Q: The target is a DUF1330 domain-containing protein from Alphaproteobacteria.

Target sequence: MFQMLTCFNLKRGVGLEEFGAALESFISHLRETGLALGGSGVKRRCVETHLDTDRERGHEFFFVMDFRDKAQSDAAFDYLKARTPEGFRRHRAVFSRVRDQVFICWQDA

Starting binder: SPSPADDAFFRELLEMIREAMSGGPDSRRSKRAAKELIRRYPDRLTDKQRDQLEFLLDFVLYDDD

Backbone model:
């Protein structure tokens, strides 16, 4: 499995429900086209726990994309680079609403 | 191996992209400047560096139109 974490903040004025719907539409599109296994949906950082020890990251929100392997993730990005209307519209809906994006990818050791 | 000046050039571009991603008052200018520098001096970057910069600039930063 290959997974991609997106760390981000919402742009000013963007509602969480609005963003959550856009993200779900994007995840569903990639899943239905065979370009992802799925994703986590939007997650909010929980700072009210001693388990959150990071003092460096200024991100409030996160989501994880799940890919079968690196090859599927490469295919997904090739698809998005091609700007096919259905993919481009949904990707833009997500990433036009965020700022401070950081991406971290991992796979089985 | 890339020269120290080319390493600094890549790090400068990453910082401009961070500014572009911040949504601050200079974000559009920083995005445009980074794209222009990559276009003018592609040989100062490795293929991997160019791919990473283009991913950040072309996939995750949309024009506000």
């Amino acid at each position: 499995m290959f997974q991609m974490l997106t760390c981000f903040n919402l742009k000013r004025g963007v509602g969480l429900e609005e963003f959550g719907a856009a993200l779900e539409s994007f995840i569903s599109h990639l899943r239905e086209t065979g370009l992802a296994l799925g994703g986590s949906g939007v997650k909010r950082r929980c700072v009210e726990t001693h388990l959150d020890t990071d003092r460096e990251r200024g991100h409030e929100f996160f989501f994880v994309m799940d890919f079968r392997d690196k090859a599927q993730s490469d295919a997904a990005f090739d698809y998005l680079k091609a700007r096919t209307p259905e993919g481009f519209r949904r990707h833009r809906a997500v990433f036009s609403r965020v700022r401070d994006q950081v991406f971290i990818c991992w796979q089985d050791a | 191996s890339p020269s120290p000046a080319d390493d600094a050039f890549f790090r400068e571009l990453l910082e401009m992209i961070r500014e572009a991603m911040s949504g601050g008052p200079d974000s559009r200018r920083s995005k445009r400047a980074a794209k222009e520098l990559i276009r003018r001096y592609p040989d100062r970057l490795t293929d991997k560096q160019r791919d990473q910069l283009e991913f950040l600039l072309d996939f995750v930063l949309y024009d506000d139109d």

A: All structures and binding effects here are model predictions, and experiments might show something different.

Q: The first step is F59V, in the binder's third helix. F59 lies against target F77, L80, K81 and H91, with a backbone hydrogen bond to H91. What happens?

A: Predicted binding is improved, so this becomes the working design. Valine keeps the F77 contact and the backbone bond, while binder E54 gains a salt bridge with target K81 and binder F55 reaches target M4. The smaller side chain may let the helix settle more favorably.

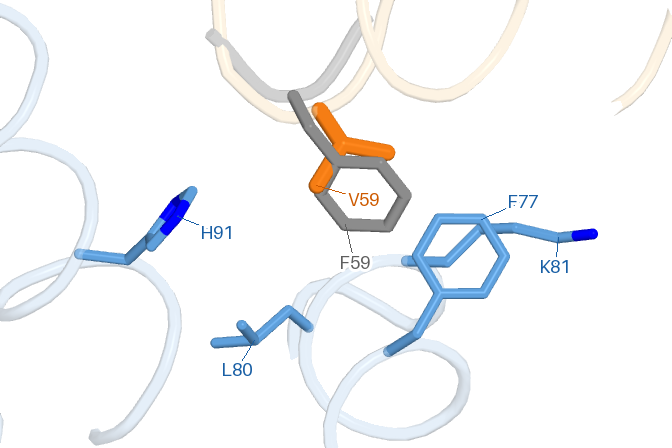
F59V is shown near target F77, L80, K81 and H91, with the old side chain gray, the new one orange and target residues blue. Each close-up shows one of several predicted models, with close polar atoms joined by dashes; some don't hold up in repeat predictions, and the text doesn't count them.

Q: What about Y62W, in the loop after that helix? Y62 touches target F88, H91, R92, F95 and S96, and hydrogen-bonds to H91.

A: It ranks far worse. Tryptophan keeps F88, R92 and S96 but loses H91 and F95. Binder V59 also leaves target F77, and binder V60 loses its backbone bond to target Q101. In this arrangement, the larger ring seems a poor substitute for tyrosine.

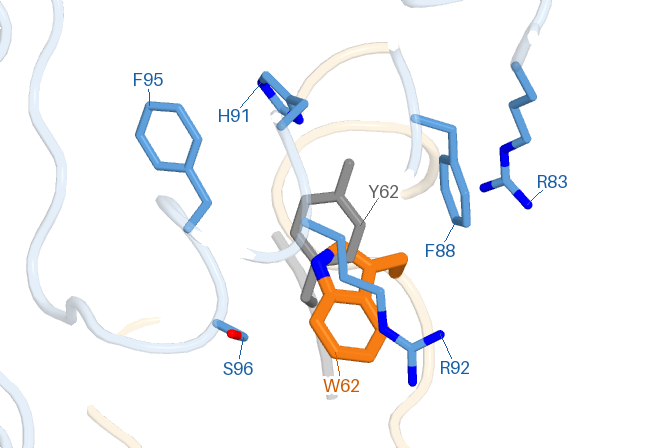
Y62W is shown with target F88, H91, R92, F95 and S96.

Q: Next is F55A/V60T. Helix residue F55 rests on target M4, F77 and F103, while loop residue V60 touches F103 and bonds to Q101 through its backbone.

A: The pair is predicted to be severely damaging, and no reliable pose emerges. Both substitutions remove hydrophobic surface that meets the target, so either could be responsible.

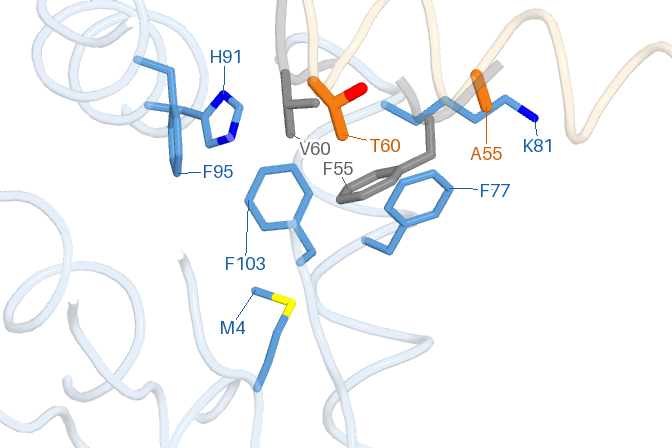
F55A/V60T is shown with target M4, F77, F95 and F103.

Q: How does V59M/Y62W fare? V59 has its contacts with target F77 and H91, and Y62 still occupies the patch around F88 and F95.

A: It is a better predicted binder and becomes the working design. The pose shifts: M59 meets target H91, F95 and F103, with a backbone bond to Q101. W62 only grazes the target, while binder L61 settles against target F88 and H91 and makes a backbone bond to K11. Since Y62W alone ranks far worse, methionine probably permits an arrangement in which leucine takes over tyrosine's role.

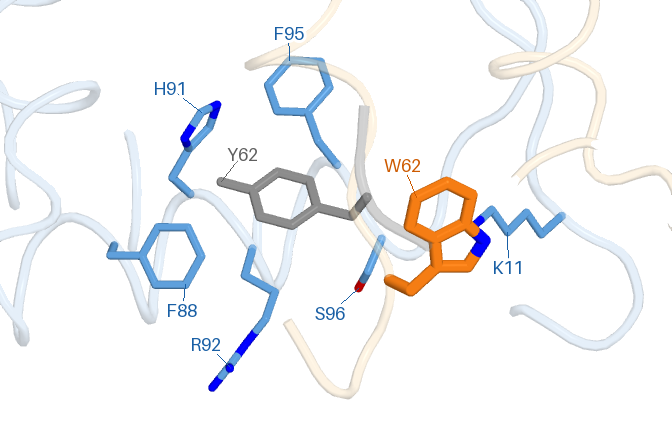
Y62W is shown with target K11, F88, H91, R92 and S96.

Q: And D58E/D64N? Helix residue D58 only brushes target K81 and H91, and loop residue D64 has no stable contact.

A: Predicted binding is reduced. N64 hydrogen-bonds to target K11 and E58 skims R83, but the binder moves, pulling its F55 off target M4 and F103 and its M59 off F95. The new contacts apparently fail to repay that lost hydrophobic packing.

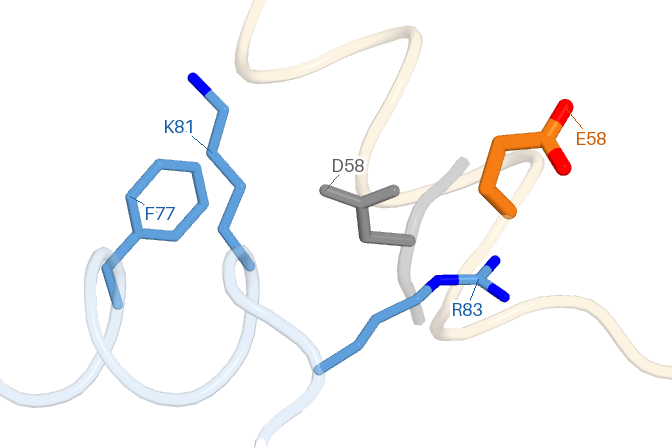
D58E is shown with target F77, K81 and R83.

Q: What does D64K do, reversing the charge of that unengaged aspartate?

A: It is predicted to impair binding greatly. K64 finds no lasting partner either. Binder D58 gains a salt bridge with target R83, while binder D65 loses its backbone bond to target R92. The contacts explain little, though a positive charge may be unwelcome near the target's lysines and arginines.

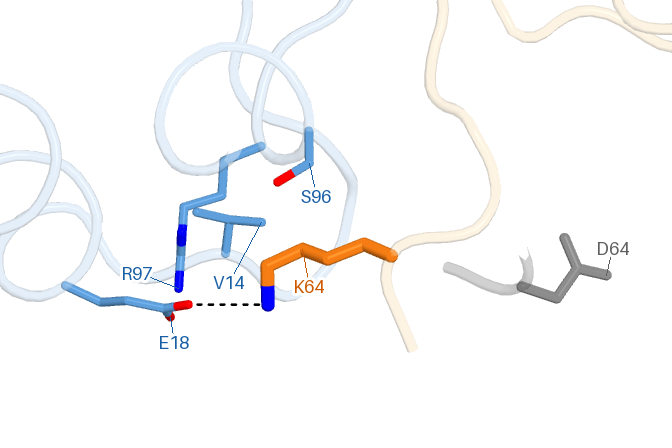
D64K is shown with target V14, E18, S96 and R97, the old binder laid onto the new pose.

Q: Now F55A/D58P. F55 covers target M4, F77 and F103, and D58 is marginally in contact with K81 and H91.

A: This is a far poorer predicted binder, with no dependable placement. Alanine removes the aromatic ring and proline can disrupt a helix, but their effects cannot be separated.

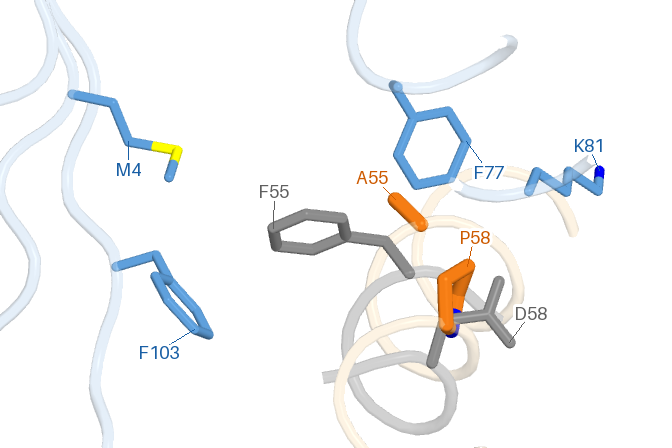
F55A/D58P is shown with target M4, F77, K81 and F103.

Q: What about M21F/F55H? In the first helix, M21 touches target Q101 and forms a backbone-to-backbone hydrogen bond with D100. F55 sits on its hydrophobic patch.

A: Predicted binding is sharply reduced, and the pose is uncertain. Histidine keeps a ring but adds polarity, which may suit that patch poorly. A rigid phenylalanine at 21 could also disturb the backbone pairing.

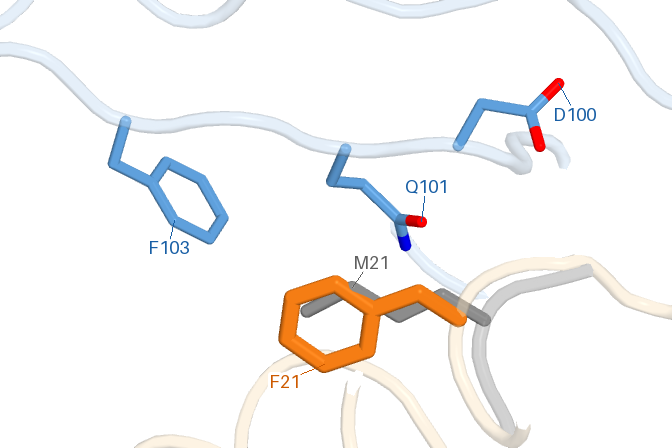
M21F is shown with target D100, Q101 and F103.

Q: Next comes S22V/L56K. S22, in the first helix, lightly touches target R99 and D100. L56, in the third, leans on target F103.

A: The variant ranks much worse and has no trustworthy pose. Putting a charge against F103 is a plausible cause, although valine beside the polar R99 and D100 may contribute.

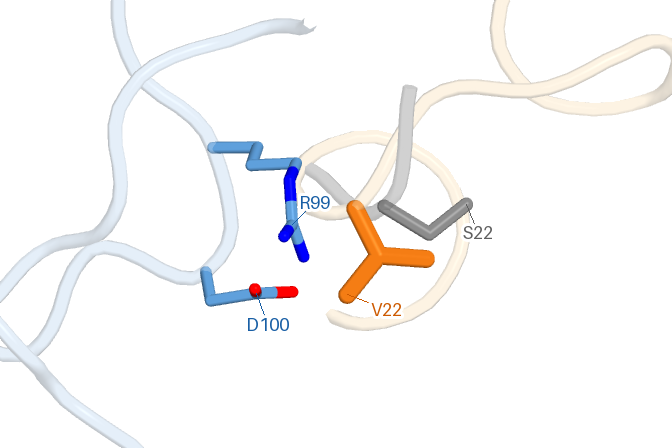
S22V is shown with target R99 and D100, the variant laid onto the earlier design's pose.

Q: And D58E/L61E? D58 remains at the fringe of target K81 and H91. L61 nestles among F88, H91, R92 and F95, with its backbone bonded to K11.

A: Together they are predicted to be very damaging. E58 forms a salt bridge with target R83, but E61 holds no stable contact, and the pose shifts, taking binder F55 off target M4 and F103. Glutamate probably cannot replace leucine in that largely aromatic pocket, though the pair leaves this unproven.

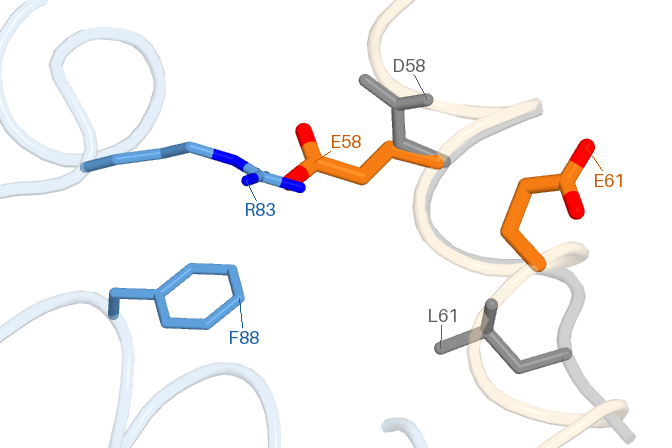
D58E/L61E is shown with target R83 and F88, the old binder laid onto the new pose.

Q: How about F55V/M59E? F55 contacts target M4, F77 and F103, while M59 contacts H91, F95 and F103 and bonds to Q101 through its backbone.

A: Predicted binding falls steeply, with no convincing pose. Shrinking one hydrophobic side chain and charging the other probably leaves the target's phenylalanines poorly covered.

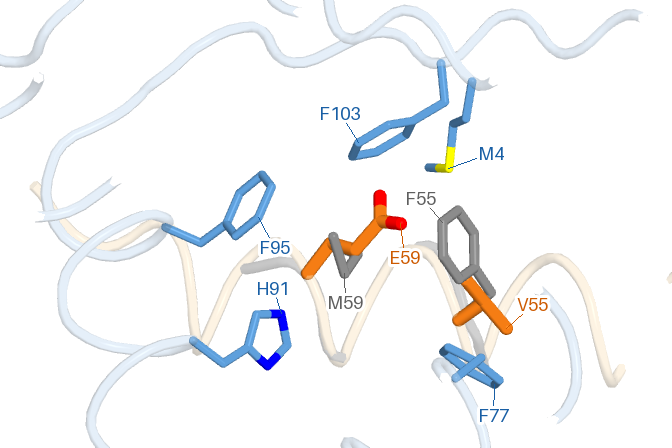
F55V/M59E is shown with target M4, F77, H91, F95 and F103, the variant laid onto the earlier design's pose.

Q: What happens with D58A/M59S? Again, D58 just brushes target K81 and H91, and M59 lies against H91, F95 and F103.

A: This is predicted to improve binding, and both substitutions enter the working design. A58 rests on target F77. S59 retains F95, F103 and the backbone bond to Q101, and adds another hydrogen bond to Q101. Alanine likely suits the neighboring ring better than aspartate, and serine offers a hydroxyl, but neither can be credited alone.

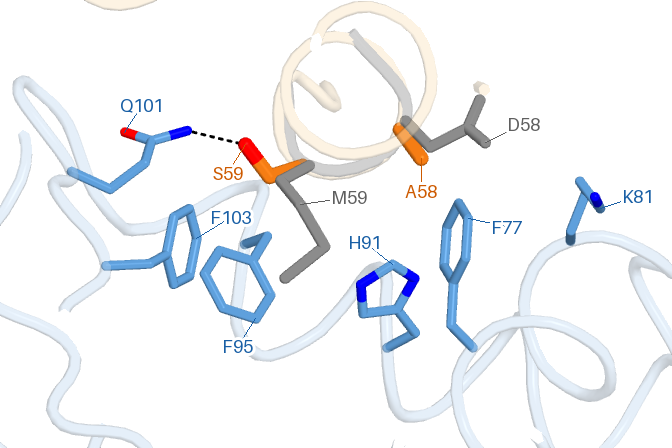
D58A/M59S is shown with target F77, H91, F95, Q101 and F103.

Q: What about V60T alone? V60 now makes only slight contact with target Q101.

A: It ranks far worse. Threonine grazes Q101 much as valine does, but neighboring binder L61 loses its backbone bond to target K11. Valine's hydrophobicity may help position the loop, although the contacts hardly explain so large an effect.

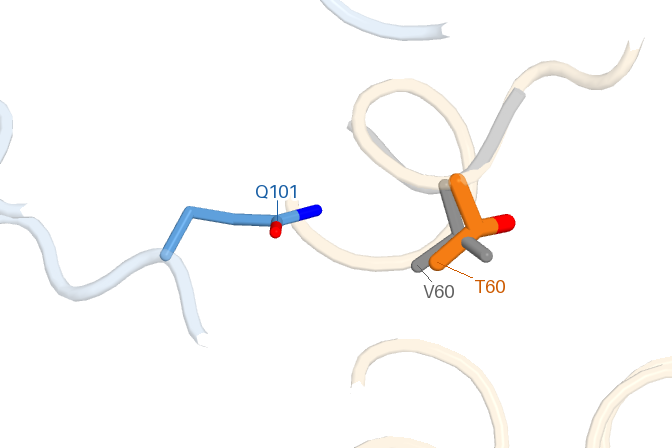
V60T is shown with target Q101.

Q: And V60H/W62E? V60 skims target Q101, and W62 skims K11, R92 and S96.

A: The result is a much poorer predicted binder that cannot be placed reliably. Neither original residue touches much, so these more polar replacements may act by changing the loop's shape.

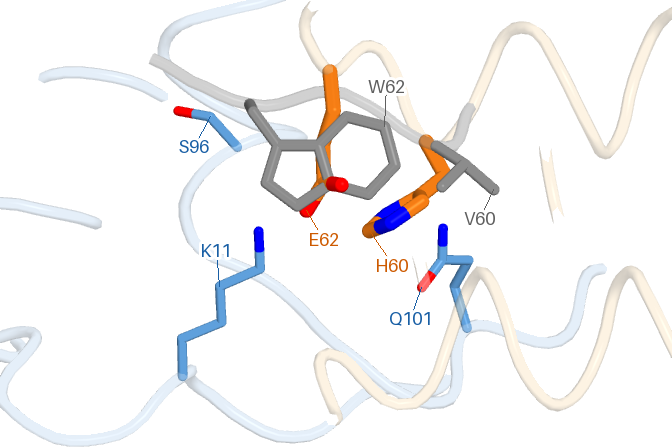
V60H/W62E is shown with target K11, S96 and Q101, the variant laid onto the earlier design's pose.

Q: How does L61I do? L61 fills the pocket of target F88, H91, R92 and F95, and its backbone bonds to K11.

A: It is predicted to be tolerated, ranking about the same, and the working design keeps leucine. Isoleucine touches the same pocket residues without the K11 bond. Similar hydrophobic bulk seems sufficient here.

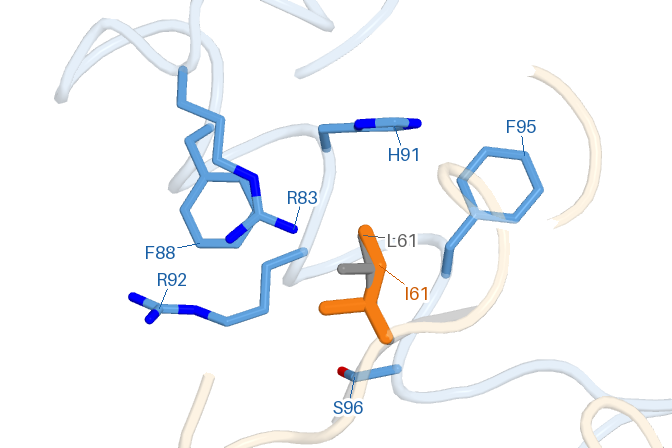
L61I is shown with target F88, H91, R92 and F95.

Q: What about E54D/S59E? Helix residue E54 hardly reaches target F77, while S59 touches F95 and F103 and hydrogen-bonds to Q101.

A: Predicted binding is greatly reduced. D54 has no stable contact, and E59 forms a salt bridge with target R83 in a shifted pose. Binder F55 leaves target M4 and F103, and binder L61 loses its bond to target K11. A salt bridge again seems poor compensation for lost packing.

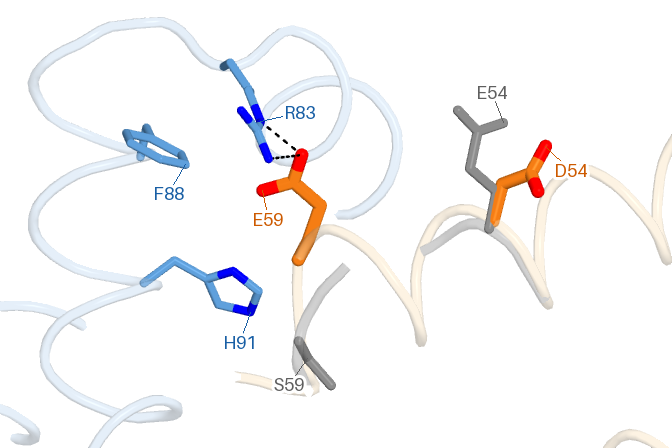
E54D/S59E is shown with target R83, F88 and H91, the old binder laid onto the new pose.

Q: Which design is best overall?

A: The one carrying D58A/F59S/Y62W relative to the start. It is a far better predicted binder than the starting design, with a confidently modelled interface.

Final binder: SPSPADDAFFRELLEMIREAMSGGPDSRRSKRAAKELIRRYPDRLTDKQRDQLEFLLASVLWDDD

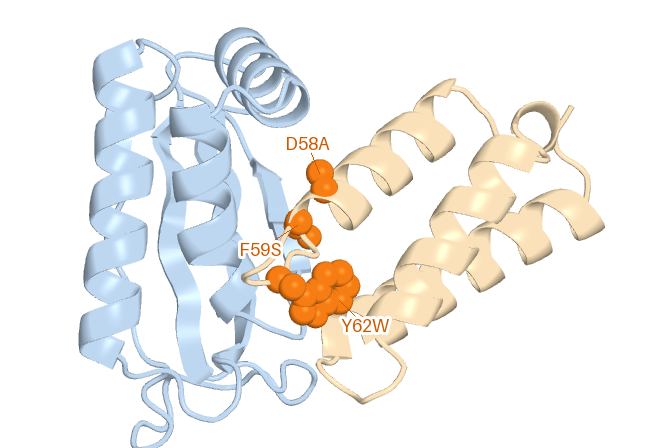
The final complex has the target in pale blue, the binder in pale orange and the side chains that differ from the start as orange spheres.

Q: What does this target want from a binder?

A: The predictions favor hydrophobic cover for its aromatic residues: binder F55 on target M4, F77 and F103, binder L56 on F103, and leucine or isoleucine at binder position 61 among target F88, H91, R92 and F95. Every variant replacing F55 fares badly, though each carries another substitution too.

Small, uncharged side chains are favored together at binder positions 58 and 59, with alanine against target F77 and serine bonding to target Q101. Further hydrogen bonds join binder M21 to target D100, binder D63 to target S96, and the backbones of binder L61 and D65 to target K11 and R92, respectively.

The predictions also favor keeping binder V60 and D64 despite their sparse contacts, while the value of W62 depends on its neighbors. They argue against charges on the hydrophobic patches, lysine at binder position 64, and salt bridges to target K81 or R83 that come at the cost of the packing around F103.